Tuning a minibinder against a bacterial DUF433 protein

Let's begin with an arginine. It sat in a loop of our target, a bacterial DUF433 domain-containing protein, and was the lone positive charge at a site rich in acidic and hydrophobic residues.

Here is the target: MGNNLITISPEIMGGTPVFGGTRVPVQTLFEYLEAGDTIDDFLDGFPTVTREQVVAVLETAKVRVLTEVR

And here is the starting design, a helical minibinder of 94 residues: SNISKKLQKEMEVAEKKILKAIKEQGFDLPSVEGKVRKIAKLVKADTISKKELKEAVDDVVEEMKALYEKEGEPAEFLYGFIKGLLQNIVRKAN

Predicted starting complex, target first:
């Protein structure tokens, strides 16, 4: 638990990566955004997830993408 | 026609995903399941207007919101998942 942004546990959604402290798959955020939904749409559908957690995941993905072009 | 062939197929897929998710999350929701099946049937037959589709989807989403308010975290994934899939169908119909 601690301060993990993402939790992977076989007891939670069959080991699907979820936002820490929730049962909400991280993949579901990306599915929302790829469908044209907003961050606010996602947060309305998944109230246990915070905007800070969403932004942190997006920042992680951003850093990964930007460092791979090198 | 009211609903494109591509969207008819997407609704059929959404229906199957929703029914599977309800079962996998351990819920038995005959009212929601019946409404989703009815929406899928009307979309496949292209006998539902865009306005009627939105109204039917809003009704399902409100029922899922009420379930989430009653059950809390155990129902959260279903609420957000069903809402996202069905609202995407409505958006693409417009």
């Amino acid at each position: 638990m601690g301060n993990n942004l993402i939790t992977i546990s076989p007891e939670i959604m069959g080991g699907t990566p979820v936002f820490g402290g929730t049962r909400v798959p991280v993949q579901t955020l990306f599915e929302y955004l790829e469908a044209g939904d907003t961050i606010d749409d996602f947060l309305d559908g998944f109230p246990t997830v915070t905007r800070e957690q969403v932004v942190a995941v997006l920042e992680t993905a951003k850093v990964r993408v930007l460092t791979e072009v090198r | 026609s009211n609903i494109s062939k591509k969207l008819q197929k997407e609704m059929e897929v959404a229906e199957k995903k929703i029914l599977k998710a309800i079962k996998e999350q351990g819920f038995d929701l005959p009212s929601v399941e019946g409404k989703v099946r009815k929406i899928a049937k009307l979309v496949k037959a292209d006998t539902i207007s865009k306005k009627e589709l939105k109204e039917a989807v809003d009704d399902v989403v409100e029922e899922m919101k009420a379930l989430y308010e009653k059950e809390g975290e155990p129902a959260e994934f279903l609420y957000g998942f069903i809402k996202g899939l069905l609202q995407n169908i409505v958006r693409k119909a417009n």

The binder met the target mainly through helix 4, while helix 1 also reached that arginine, Arg23, and helix 3 leaned on another target loop. Keep in mind that every structure and outcome here was computed, and none was confirmed by experiment. Each trial mutated the running best, initially the starting design.

1. We began with Asp58Glu + Tyr68Lys, both in binder helix 3. Asp58 had no lasting contact with the target, while Tyr68 rested against the target's Pro47. The pair was predicted to weaken binding greatly and was dropped. No reliable bound arrangement emerged. Aromatic rings sit well against proline, so losing the tyrosine was a plausible cause, though it was not tested alone.

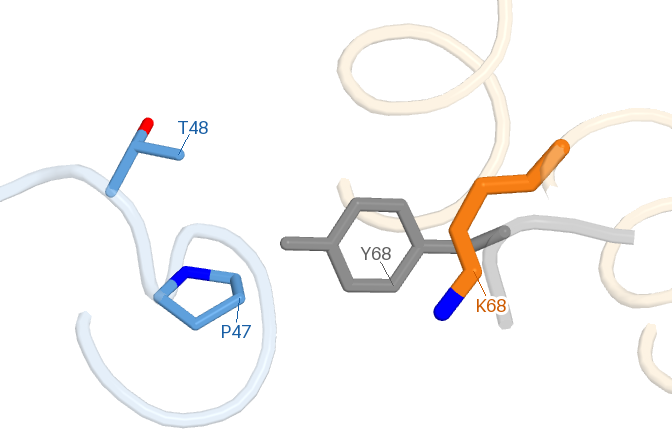
Tyr68Lys near the target's Pro47 and Thr48, with the old side chain in gray, the new one in orange and target residues in blue. Each close-up shows one of several predicted models, with close polar atoms joined by dashes; the text follows the consensus of the predictions, so the two can differ.

2. Next came Gln25Met + Phe77Tyr + Tyr79Lys. Gln25, in helix 1, touched the target's Met13 and hydrogen-bonded to its Arg23. From helix 4, Phe77 lay against the target's Met13 and Pro25, and Tyr79 against its Gly45. The prediction was weaker binding, so the starting design stayed. The variant could not be placed with confidence, and any of the changes might have been responsible: a lost hydrogen bond, a hydroxyl in a greasy patch or a missing ring.

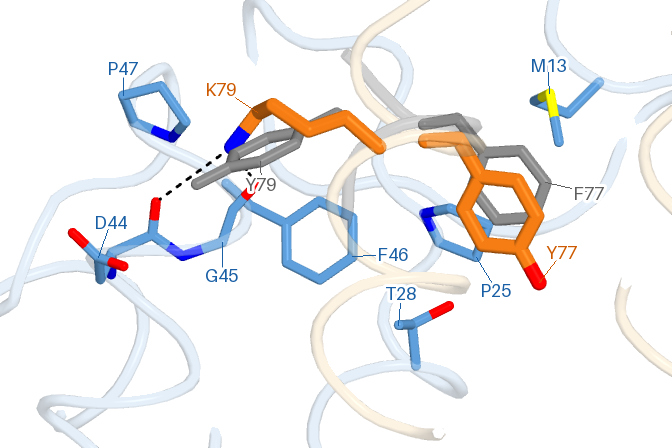
Phe77Tyr and Tyr79Lys, with target residues including Met13, Pro25 and Gly45.

3. Now consider Phe81Val + Lys83Gln, in helix 4. Phe81 only grazed the target's Phe46, whereas Lys83 formed a salt bridge with its Asp44. Predicted binding fell sharply, and neither mutation was kept. There was no dependable complex to inspect. Glutamine cannot supply lysine's charge, and the smaller valine may also have loosened the binder's own packing.

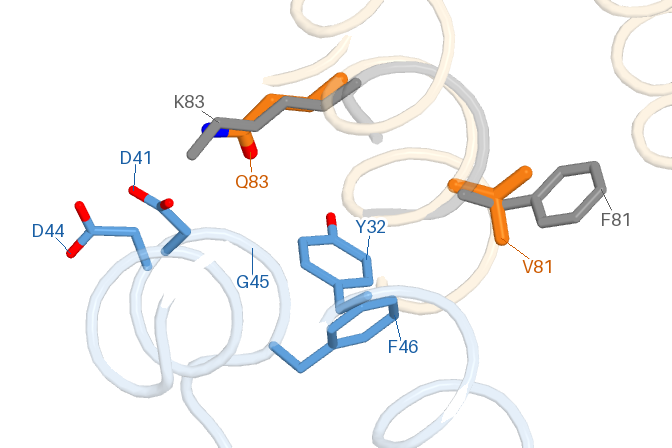
Lys83Gln and Phe81Val, with target residues including Asp41, Asp44 and Phe46.

4. This trial combined Ala56Leu + Glu76Asp. Ala56, in helix 3, had no regular target partner. Glu76, in helix 4, nestled against the target's Val24, Phe46, Pro47 and Thr48, hydrogen-bonding to that threonine's side chain and backbone. Together the mutations were predicted to strengthen binding, giving a new running best. The shorter Asp76 still bonded to the Thr48 side chain and now engaged the backbone of Arg23. The binder's Tyr68, Glu73 and Phe77 gained contacts with the target's Thr48, Thr22 and Arg23 respectively, while its Tyr79 and Gly80 let go of the target's Gly45 and Tyr32. Leu56 stayed off the interface, so the gain could have come from this rearrangement or from leucine steadying the fold.

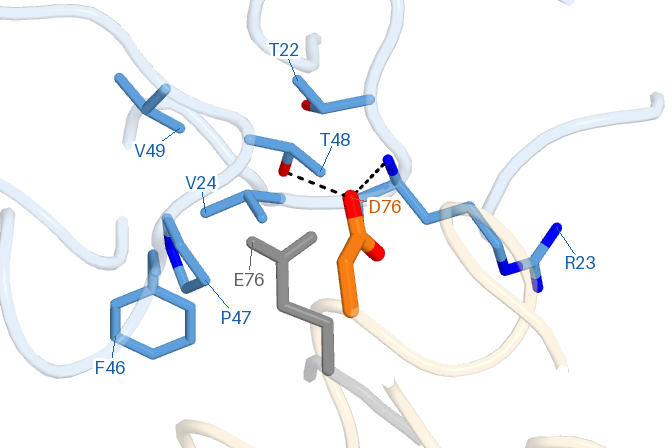
Glu76Asp among target residues including Arg23, Val24, Phe46, Pro47 and Thr48.

5. In Glu55Lys + Ile82Thr, on helices 3 and 4, neither original residue held on to the target. Modelled binding strengthened, and both mutations were carried forward. The new side chains made no lasting target contact either, so the contacts left this gain unexplained.

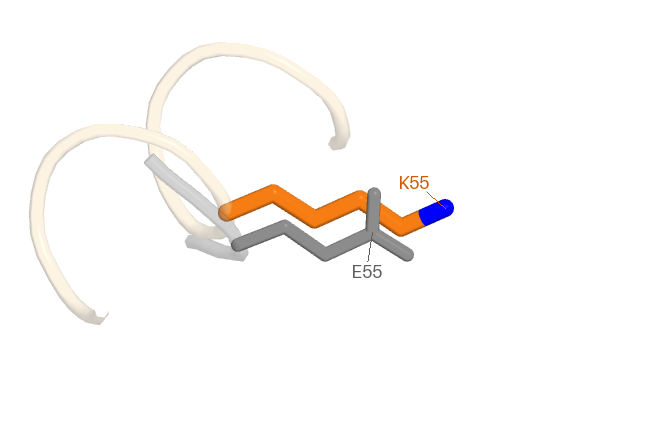
Glu55Lys on the binder, with no target residue near enough to draw.

6. Then we had Tyr68Leu + Phe81Tyr. Tyr68 now lay against the target's Pro47 and Thr48, and Phe81 brushed its Phe46. This combination was predicted to weaken binding severely and was discarded. Its position on the target was uncertain. Leucine may have been a poor substitute for a flat ring, or the added hydroxyl at position 81 may have been hard to accommodate.

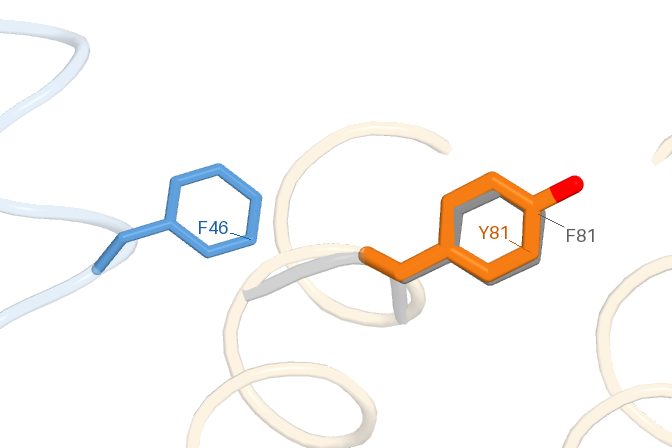
Phe81Tyr beside the target's Phe46, with the variant overlaid on the earlier design's pose.

7. Take Gln25Glu + Asp76Glu. Gln25 was hydrogen-bonded to the target's Arg23, and Asp76 to that arginine's backbone and the target's Thr48. Stronger binding was predicted, and this became the running best. Glu25 formed a salt bridge with Arg23 and touched the target's Met13. The restored Glu76 regained the target's Phe46, Pro47 and Thr48 backbone. The binder's Tyr79 returned to the target's Gly45, and the backbone at Gly80 and Gly84 hydrogen-bonded to the target's Tyr32, while the contacts that Tyr68, Glu73 and Phe77 had gained in trial 4 disappeared. Pairing an acid with the arginine was an appealing explanation, but the two mutations could not be separated.

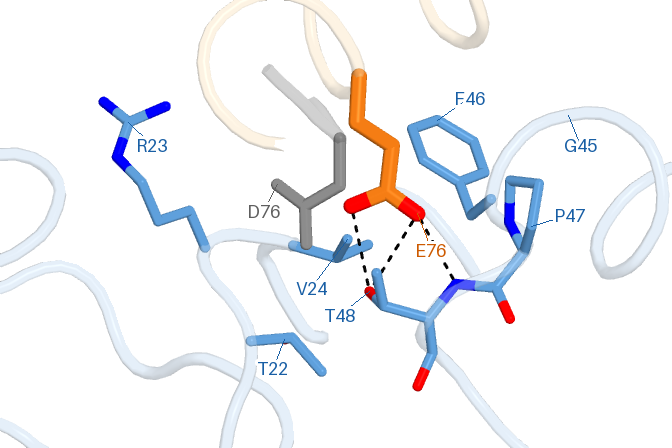
Asp76Glu with target residues including Arg23, Phe46, Pro47 and Thr48.

8. Three mutations followed: Glu25Gln + Phe77Tyr + Asn88Arg. Glu25 held the target's Arg23 and Met13, Phe77 covered its Met13 and Pro25, and Asn88, in helix 4, skimmed its Ala35. The result was a large predicted weakening of binding, and the running best stood. Gln25 kept only Met13, Tyr77 kept the same partners as phenylalanine, and Glu76 picked up the target's Val24. Arg88 leaned on Ala35 and even formed a salt bridge with the target's Asp37. Perhaps that could not repay the lost bridge to Arg23, or the cost of a hydroxyl among nonpolar neighbours.

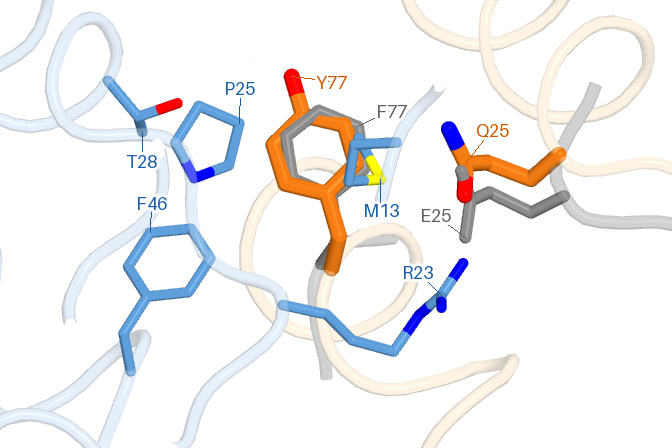
Phe77Tyr and Glu25Gln, with target residues including Met13, Arg23 and Pro25.

9. What about Glu25Val + Tyr68Leu? The glutamate engaged the target's Arg23 and Met13, and the tyrosine its Pro47. Binding was predicted to be much weaker, so both were set aside. Leu68 still touched the proline, but Val25 lost hold of the target. The missing salt bridge probably mattered, although leucine's contact may also have been poorer than the ring's.

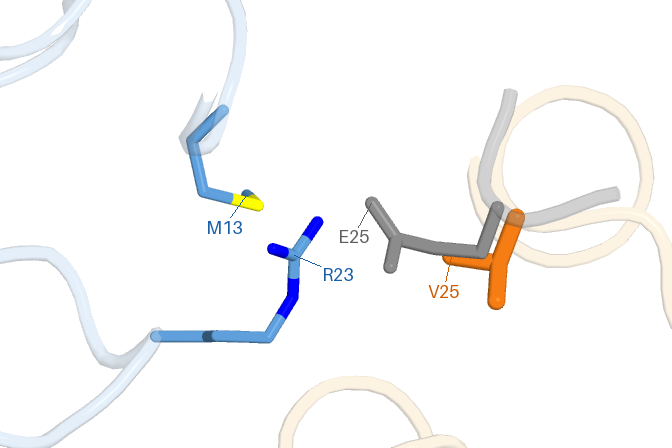
Glu25Val next to the target's Met13 and Arg23.

10. Pro74Lys + Arg91Phe changed opposite ends of helix 4. Pro74 lightly touched the target's Arg23, and Arg91 made a salt bridge with its Asp37. These mutations were predicted to weaken binding substantially and went no further. Neither new residue found a steady partner. Phenylalanine offers no charge to an aspartate, which was a likely cost, and replacing proline might have altered the start of the helix.

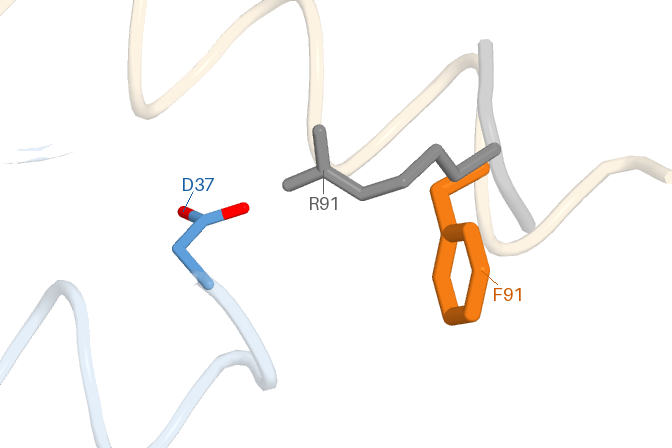
Arg91Phe and the target's Asp37.

11. Now look at Glu25Asp + Phe77Leu. Both old residues touched the target's Met13, with Glu25 also bridging to its Arg23 and Phe77 resting on its Pro25. Computed binding weakened, and the running best was retained. Asp25 had the same charge but no stable contact, suggesting that reach mattered too. Leu77 left Pro25 and sat among the target's Met13, Arg23, Val24 and Phe46. The binder's Lys65 and Tyr79 gained a salt bridge and a hydrogen bond, respectively, to the target's Asp44, and Phe81 met the target's Thr28. Notice that new contacts did not guarantee a better design.

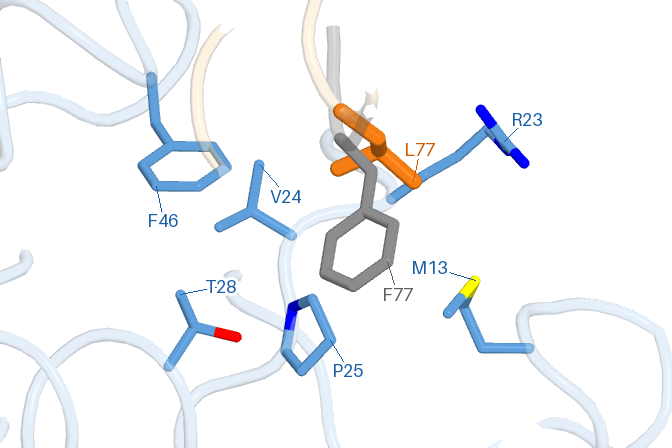
Phe77Leu amid target residues including Met13, Arg23, Val24, Pro25 and Phe46.

12. With Glu73Asp + Lys83Asn, two side chains in helix 4 became shorter. Glu73 had only fringed the target's Gly21, Thr22 and Arg23, while Lys83 paired with its Asp44. A steep loss of binding was predicted, and the pair was rejected. No trustworthy placement was found. As in trial 3, removing a positive charge beside the target's acidic helix was a reasonable suspect.

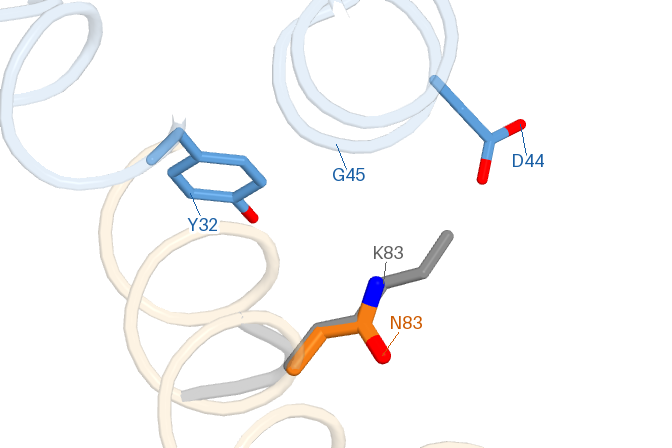
Lys83Asn near the target's Tyr32, Asp44 and Gly45, with the variant overlaid on the earlier design's pose.

13. Lys6Glu + Ala45Asn + Gln87Gly involved binder helices 1, 2 and 4, at positions without steady target partners. The trio was predicted to strengthen binding and joined the running best. None of the new residues engaged the target, but the binder's Lys83 now hydrogen-bonded to the backbone of the target's Asp41. Helix 4 may have settled a little differently, though the contacts offered no clear explanation.

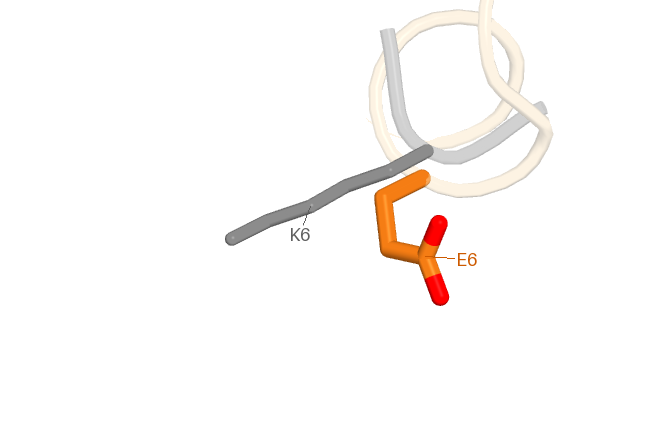
Lys6Glu on the binder, with no target residue close enough to show.

14. Next was Glu73Gln + Arg91Ser. Glu73 grazed the target loop from Gly21 to Arg23, while Arg91 bridged to the target's Asp37 and hydrogen-bonded to its Ala35 backbone. Predicted binding weakened greatly, and neither mutation survived. Gln73 still only brushed that loop, along with the target's Thr48, and Ser91 had no lasting partner. Serine is short and uncharged, so losing the arginine's interactions seemed the likelier cause, in keeping with trial 10.

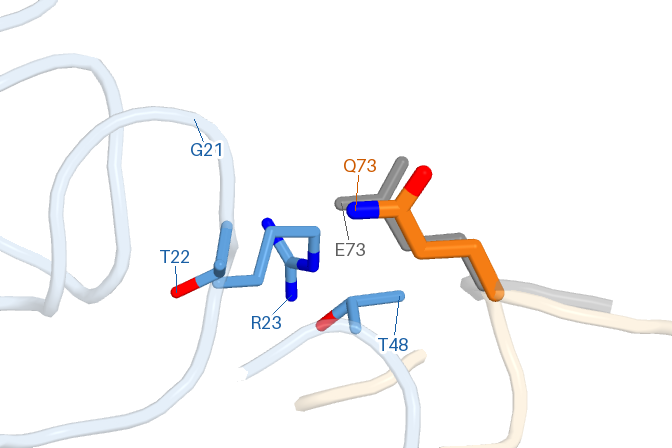
Glu73Gln with the target's Gly21, Thr22, Arg23 and Thr48.

15. Consider Tyr68Ile + Lys83Gln + Arg91Lys. Tyr68 touched the target's Pro47, Lys83 its Asp41 backbone, and Arg91 its Ala35 and Asp37. This set was predicted to weaken binding by a wide margin and was left behind. The complex was too uncertain to read. Keeping a positive charge at position 91 did not rescue it, but changes at 68 and 83 had accompanied earlier losses, so we could not judge lysine itself.

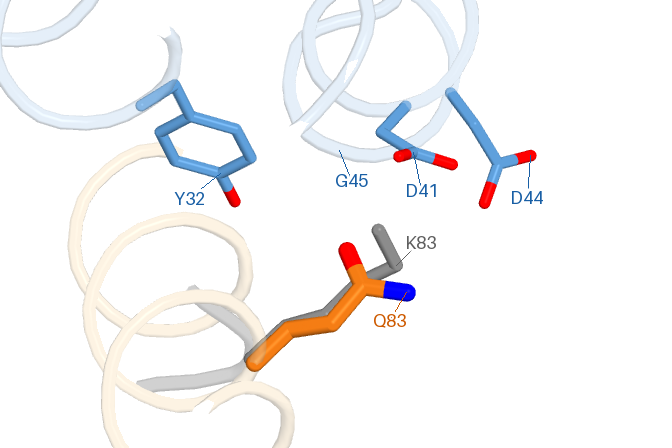
Lys83Gln with the target's Tyr32, Asp41, Asp44 and Gly45.

16. Glu6Lys + Lys51Glu + Lys54Arg exchanged charged residues in helices 1 and 3, none in steady contact with the target. Predicted binding was essentially unchanged, and the running best stayed. The replacements also remained off the interface. Since position 6 had reverted, its glutamate may not have been essential in trial 13, unless the other mutations compensated.

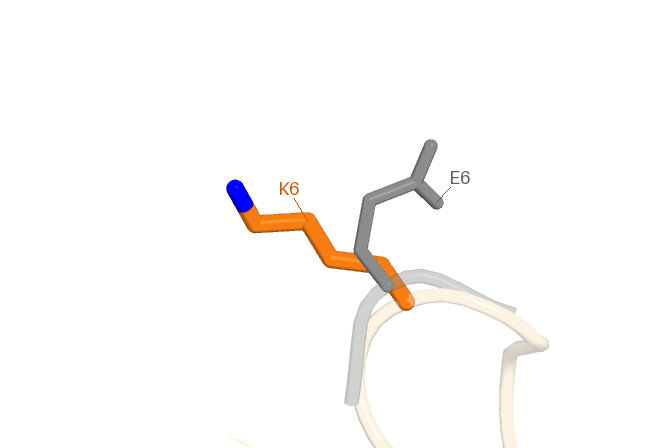
Glu6Lys on the binder, with no target residue within drawing range.

That left the design from trial 13 as the overall best: SNISKELQKEMEVAEKKILKAIKEEGFDLPSVEGKVRKIAKLVKNDTISKKELKKLVDDVVEEMKALYEKEGEPAEFLYGFTKGLLGNIVRKAN

It carried Lys6Glu + Gln25Glu + Ala45Asn + Glu55Lys + Ala56Leu + Ile82Thr + Gln87Gly. Its interface was confidently modelled, and it was predicted to bind far more strongly than the starting design. Of these mutations, only Gln25Glu made steady contact with the target.

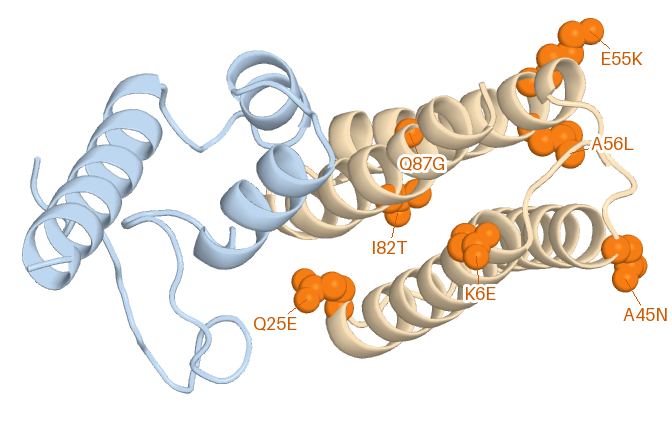
The whole final complex, with the target in pale blue, the binder in pale orange and side chains that differ from the start as orange spheres.

So what did this target want? Mutations always came in groups, so each preference is an inference. The predictions favored glutamate at binder position 25, with both the charge and the length to meet the target's Arg23. They favored Phe77 against the target's Met13 and Pro25, and Tyr68 against its Pro47. At position 76 they favored an acid hydrogen-bonded to the target's Thr48, with glutamate and aspartate each appearing in an improved design.

Further along helix 4, the predictions favored long, positive side chains: Lys83 near the target's Asp41 and Asp44, and Arg91 at its Asp37. The binder's Tyr79 and Asn88 rested on the target's Gly45 and Ala35, and its Gly80 and Gly84, never mutated, offered their backbone to the target's Tyr32. The changes to avoid, by these predictions, were shortening or neutralizing the charged side chains at 25, 83 and 91, and replacing the aromatic residues at 68, 77 and perhaps 81. Positions outside the direct interface offered more room for change.